Side-chain swaps in a nanobody against a Blautia PqqD family protein

The target was a PqqD family protein from Blautia. Its site comprised a mostly loop stretch from F28 to N35, a helical face from T68 to A83, and nearby E15 and I85. All structures and binding outcomes here were computed, not measured.

Target sequence: MKIREGFVIREIGGEILGVATGGAAEDFHGMLVLNETAREIWNGLEAGKSEADILELIVERYDVEEETARKDMKHMIEKMKEAGILIP

Starting nanobody, numbered sequentially along the chain: QVQLVESGGALVQPGGSLRLSCAASGFSVGIYAMRWYRQAPGKEREWVAGMNSFSPSASYEDSVKGRFTISRDDARNTVYLQMNSLKPEDTAVYYCNVVSFEDYWGQGTQVTVSS

Initially, the binder's Y32, V99 and F101 lay around target M31, its S53 hydrogen-bonded to target V33, and its F54 sat among target L32, L34, M76, K79 and M80. Each candidate was built on and compared with the best design so far, called the reference.

S53A rendered the binder less sticky in the prediction. Binder S53, in CDR2, had touched target L32 and made two hydrogen bonds to the V33 backbone. Alanine lacks the hydroxyl needed for one, which may have mattered in this background, but no reliable pose emerged.

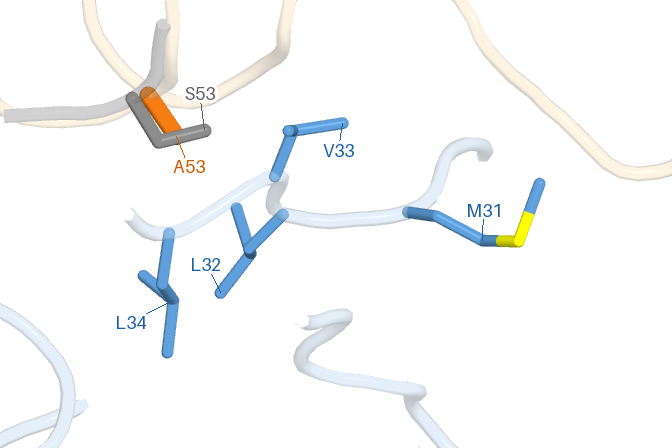
S53A beside target M31, L32, V33 and L34, with the old side chain gray, the new one orange and target residues blue. The close-ups each come from a single predicted structure, whose polar contacts are dashed; the discussion ignores those that don't recur across predictions.

When N52Y was made, predicted recognition improved, and it entered the reference. In CDR2, asparagine had touched only target V33, whereas the broad tyrosine ring also covered L34 and N35. Binder R35 gained a salt bridge to target E15 and binder F54 reached target W42 and I85, although binder Y32 lost target F28.

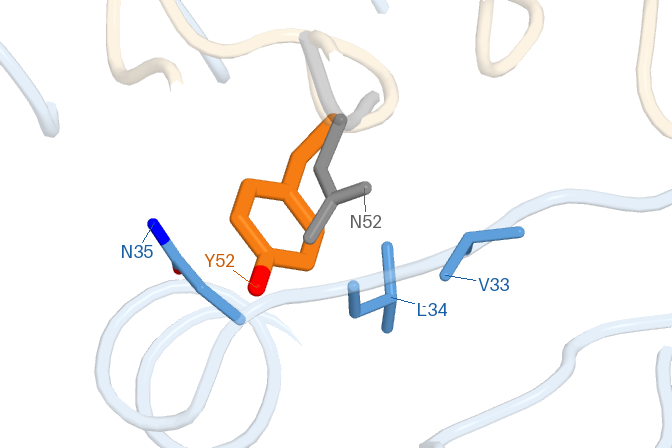
N52Y beside target V33, L34 and N35.

The prediction was that R35Y/F101I greatly weakened binding. It removed the CDR1 charge paired with target E15 and the CDR3 ring lying on target V19, H29 and M31. The candidate could not be placed reliably, and neither swap could be singled out.

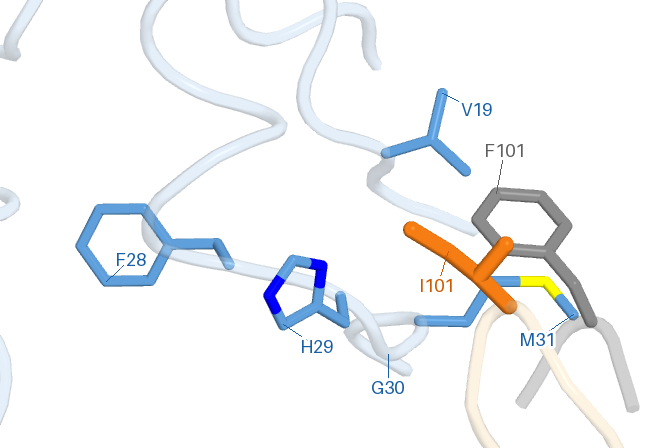
F101I laid onto the reference pose, beside target V19, H29 and M31.

The modelled grip of R35K/S100T loosened. Lysine kept the charge but only grazed target E15, perhaps because it is shorter than arginine. In CDR3, threonine rested on target G30, which serine had merely brushed, while binder F54 lost target W42.

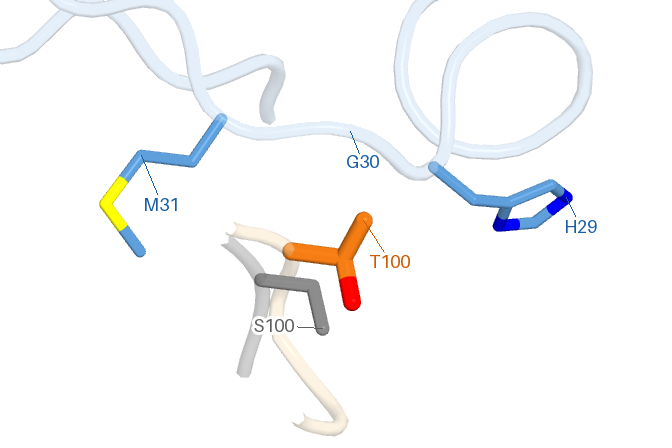
S100T beside target H29, G30 and M31.

With Y52K/F54L, the binder was predicted to grip far worse. Two CDR2 rings went at once, one covering target V33 to N35 and the other lodged between the loop and helix. Lost packing was a plausible cause, though no dependable pose was available to confirm it.

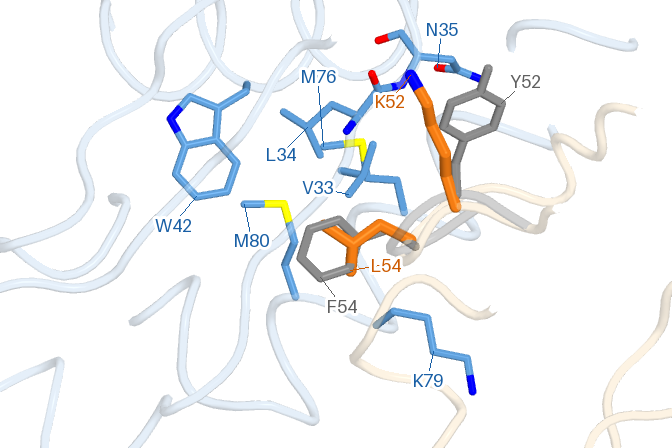
Y52K/F54L laid onto the reference pose, beside target V33, L34, M76 and M80.

I31T/S53H made the modelled binder much less sticky and left its placement uncertain. Threonine shortened the hydrophobic CDR1 side chain that had touched target A83. Histidine put a ring where serine had fitted close against the target V33 backbone, so crowding was possible.

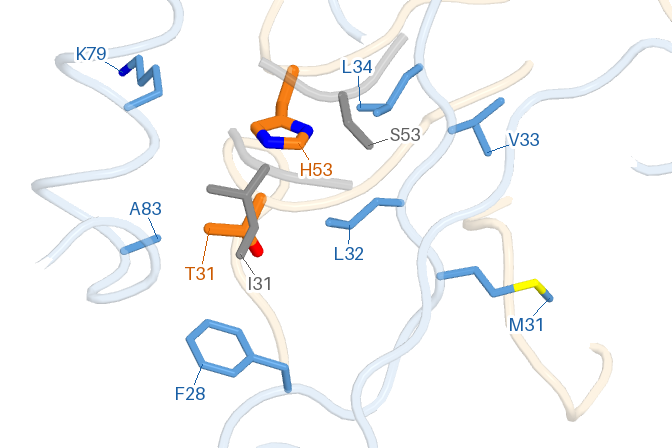
I31T/S53H laid onto the reference pose, beside target L32, V33 and A83.

When F54Y was made, predicted recognition deteriorated sharply, with no trustworthy pose. Phenylalanine had occupied a largely hydrophobic pocket of target L32, L34, W42, M76, K79, M80 and I85. The only addition was a hydroxyl, which probably lacked room or a hydrogen-bond partner there.

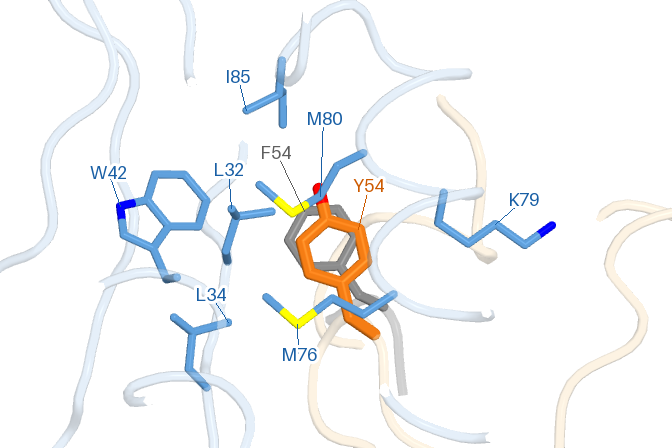
F54Y beside target L32, L34, M76 and M80.

R35Q/S53F/S55T was expected to weaken binding greatly. It removed the charge facing target E15, placed a large ring beside target V33, and branched a CDR2 serine that had skimmed target N35 and H75. No pose was convincing, and the three effects could not be separated.

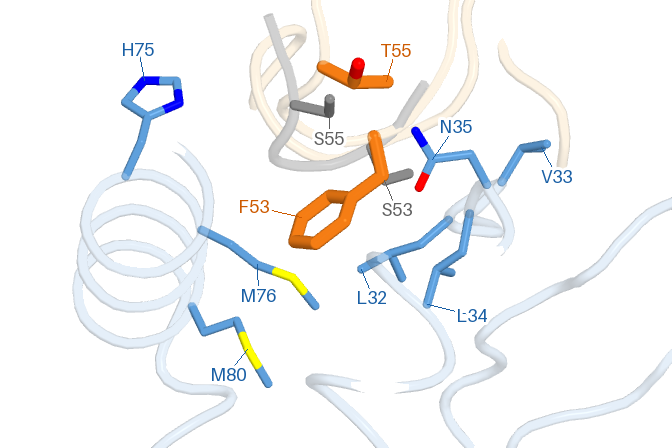
S53F/S55T beside target L32, V33, N35 and H75.

The computed grip of F101G neither tightened nor loosened, and the reference was retained. The ring's contacts with target V19, H29 and M31 shrank to a faint touch on M31. Binder F54 also lost target W42, and binder V99 its packing on M31. The ring at 101 apparently contributed little despite its contacts.

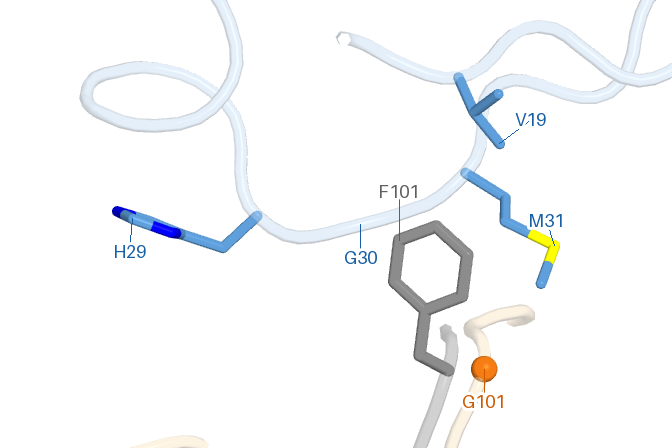
F101G beside target V19, H29 and M31.

With S28D/P56I, the binder was predicted to grip better, and both swaps were carried forward. CDR1 position 28 had no stable contact before or after. In CDR2, proline had rested on target D72, whereas isoleucine lay against K71 and H75, and binder S57 gained a hydrogen bond to D72. A better fit along the helix was plausible, although P56I was not tested alone.

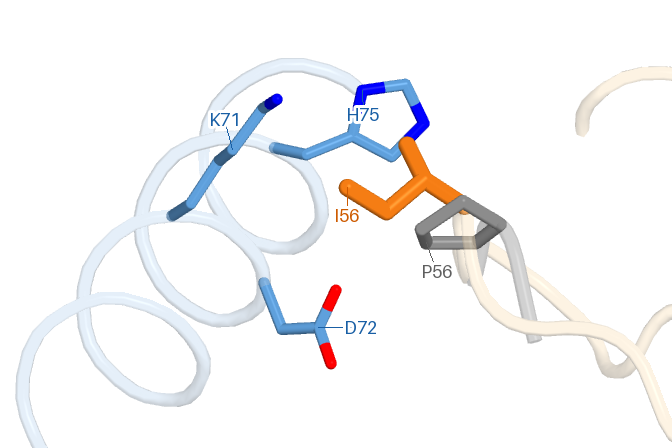
P56I beside target K71, D72 and H75.

Y32H/R35K rendered the binder less sticky in the model. CDR1 tyrosine had covered target G30, M31 and L32. The smaller, more polar histidine kept G30 and hydrogen-bonded to the M31 backbone, but gave up packing on M31 and L32. Lysine made no lasting contact with target E15, so either swap could have contributed.

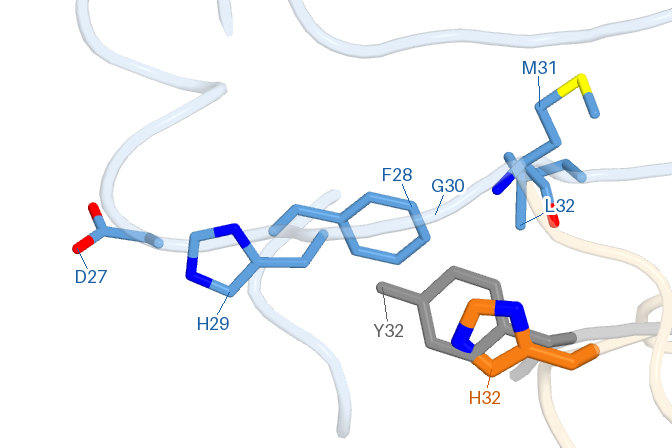
Y32H beside target G30, M31 and L32.

When Y32I/F101L was made, predicted recognition deteriorated. Isoleucine only skimmed target H29 to M31, and leucine kept just M31. Binder V99 gained a backbone hydrogen bond to M31, but bonds from binder F54 to target H75 and binder S57 to target D72 disappeared. Since position 101 had tolerated glycine, losing the ring at 32 was the likelier cause.

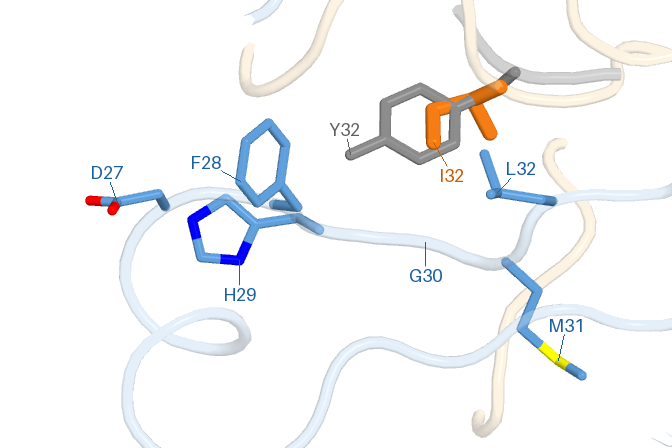
Y32I beside target H29, G30, M31 and L32.

S53A, tried on the current reference, was predicted to leave binding about unchanged and was not adopted. Alanine lost the hydroxyl's bond but kept the contact with target L32 and the backbone pairing with V33. Binder S55 replaced S57 as the partner of target D72. The contrast with the first candidate suggested that the improved surrounding interface had made the hydroxyl dispensable.

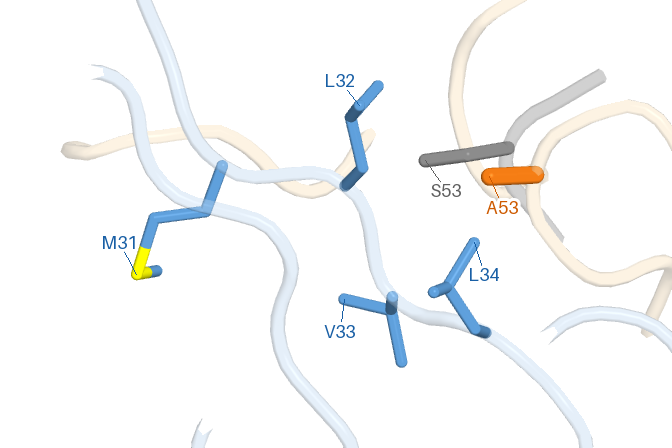
S53A beside target L32, V33 and L34.

The modelled grip of Y52R loosened. Arginine formed a salt bridge with target E15 and still touched V33 and N35, but lost L34, while binder S57 lost its bond to target D72. The new charge pair apparently did not repay the loss of aromatic packing.

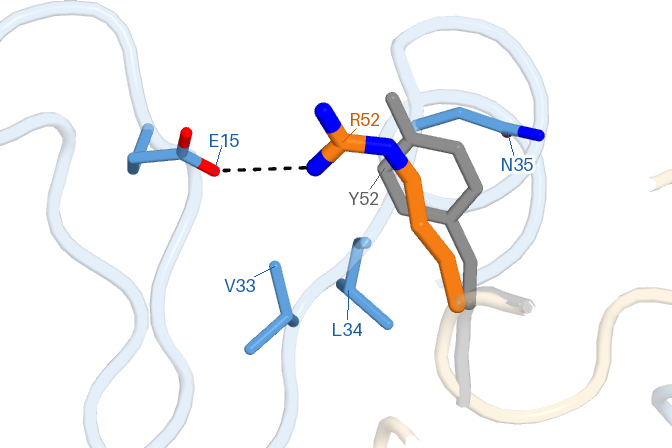
Y52R beside target E15, V33, L34 and N35.

With G30W/S53F, the binder was predicted to grip far worse, and no reliable pose was found. Tryptophan replaced a CDR1 glycine that had grazed target K79, and phenylalanine replaced the serine against target V33. All three candidates with a ring at 53 had fared this way, suggesting limited space, though each carried other swaps.

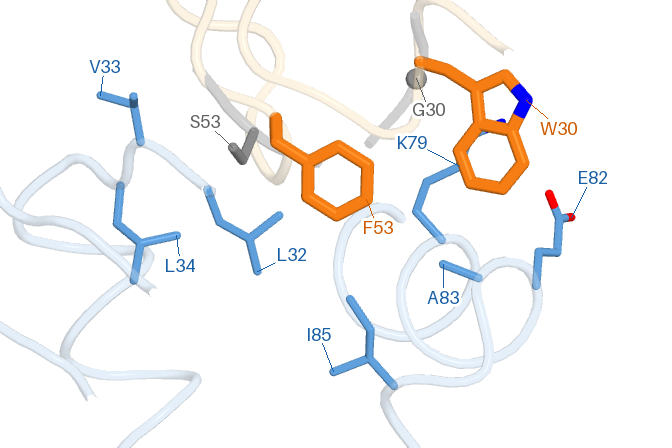
G30W/S53F beside target L32, V33 and K79.

Y32F/F101N/D103Q left the modelled binder no more or less sticky, and the reference stood. Phenylalanine kept tyrosine's contacts and added target F28. Asparagine at 101 only brushed target G30, and CDR3 position 103 stayed out of steady contact. Hydrogen bonding to target D72 shifted from binder S57 to S55 and I56, and binder V99 lost target V33.

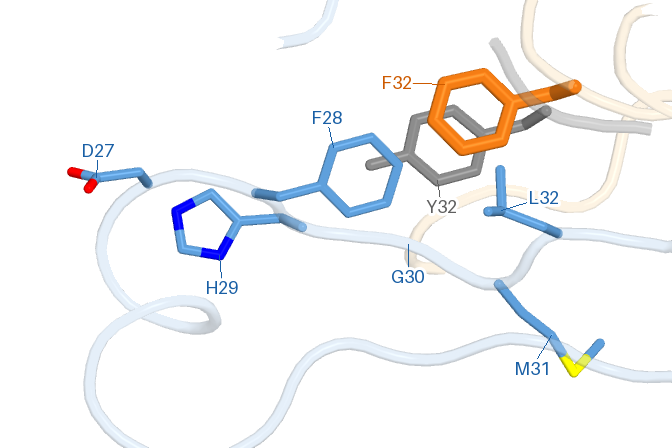
Y32F beside target F28, G30, M31 and L32.

When Y32F/S53A/S100K was made, predicted recognition improved, and all three swaps joined the reference. Phenylalanine again reached target F28, and alanine kept the backbone pairing with V33. Unlike the lightly touching serine, K100 hydrogen-bonded to the target H29 backbone and paired its own backbone with M31. These bonds may have helped, but S100K was not isolated. The gain came despite loss of the salt bridge between binder R35 and target E15.

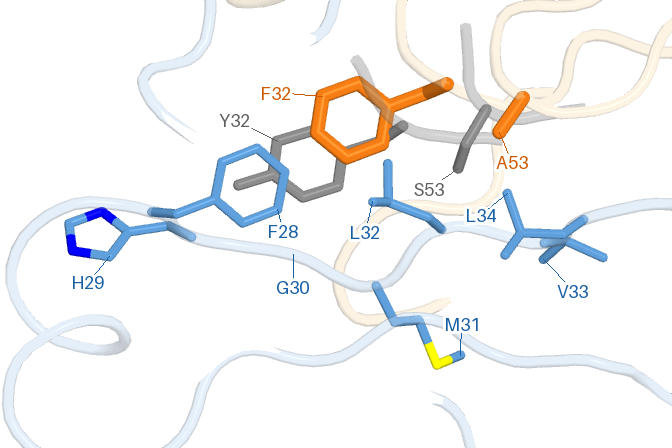
Y32F/S53A beside target F28, M31, L32 and V33.

The prediction was that A58G/F101N strengthened binding, and both swaps were kept. CDR2 position 58 had no steady contact in either form, and asparagine at 101 only brushed target G30 and M31, where phenylalanine had rested on H29 and G30. The contacts did not explain the gain.

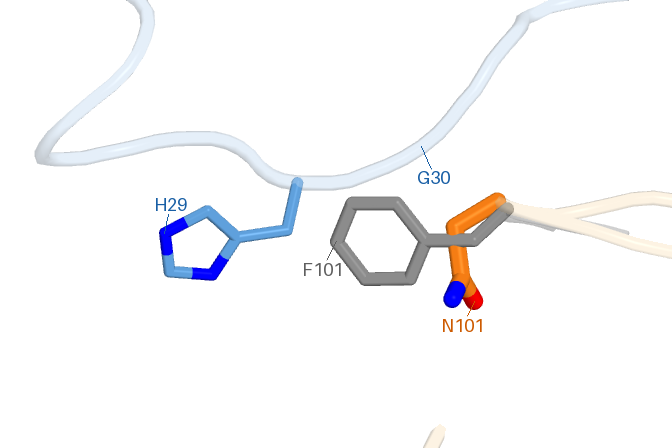
F101N beside target H29 and G30.

The computed grip of F54Y, tried on this reference, loosened greatly. Tyrosine kept the packing on target L32, L34, M76, K79 and M80 and the backbone hydrogen bond to H75. The unchanged contacts offered no explanation, but a buried, unpaired hydroxyl would fit both tests of this swap.

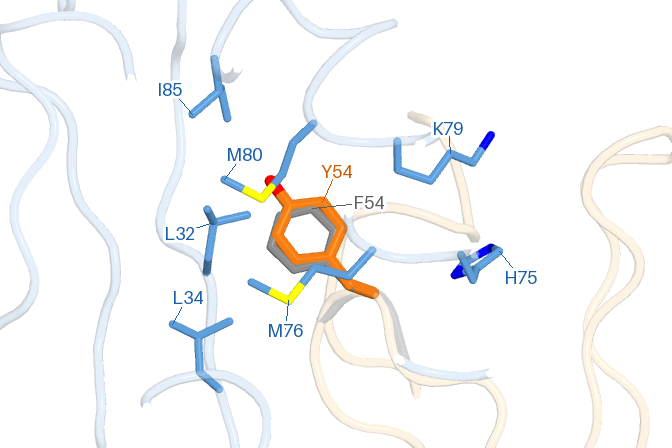
F54Y beside target L32, L34, H75, M76, K79 and M80.

The best design overall carried S28D/Y32F/N52Y/S53A/P56I/A58G/S100K/F101N. It was predicted to bind far better than the start, with a confidently modelled interface.

Final sequence: QVQLVESGGALVQPGGSLRLSCAASGFDVGIFAMRWYRQAPGKEREWVAGMYAFSISGSYEDSVKGRFTISRDDARNTVYLQMNSLKPEDTAVYYCNVVKNEDYWGQGTQVTVSS

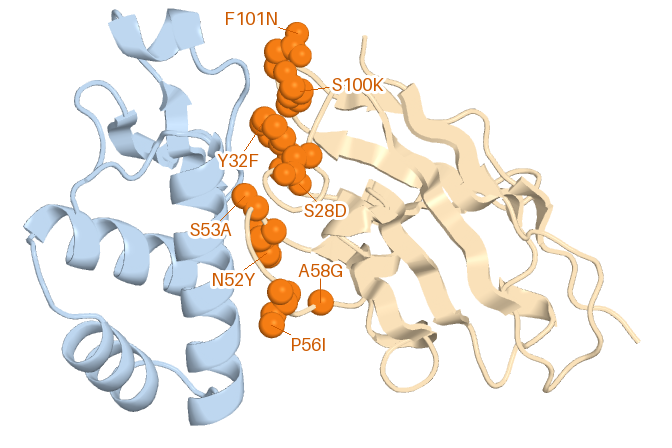
The final complex, with the target pale blue, the binder pale orange and side chains differing from the start as orange spheres.

Against this target, the predictions favored three aromatic binder residues: phenylalanine at 54 in the pocket of target L32, L34, M76 and M80, tyrosine at 52 across target V33 to N35, and phenylalanine or tyrosine at 32 over target G30 to L32. They also favored a small residue at 53, where the backbone paired with target V33. Isoleucine at 56 along the target helix and lysine at 100 against the target loop belonged to favored combinations. Binder D28 and framework D74 finally formed salt bridges with target K79, although D28 also lay near the like-charged target E82. Position 101 needed no large side chain, and a salt bridge to target E15 was not essential. The predictions argued against tyrosine at 54 and arginine at 52 and, on evidence from combined swaps, against bulk at 53 and histidine or isoleucine at 32.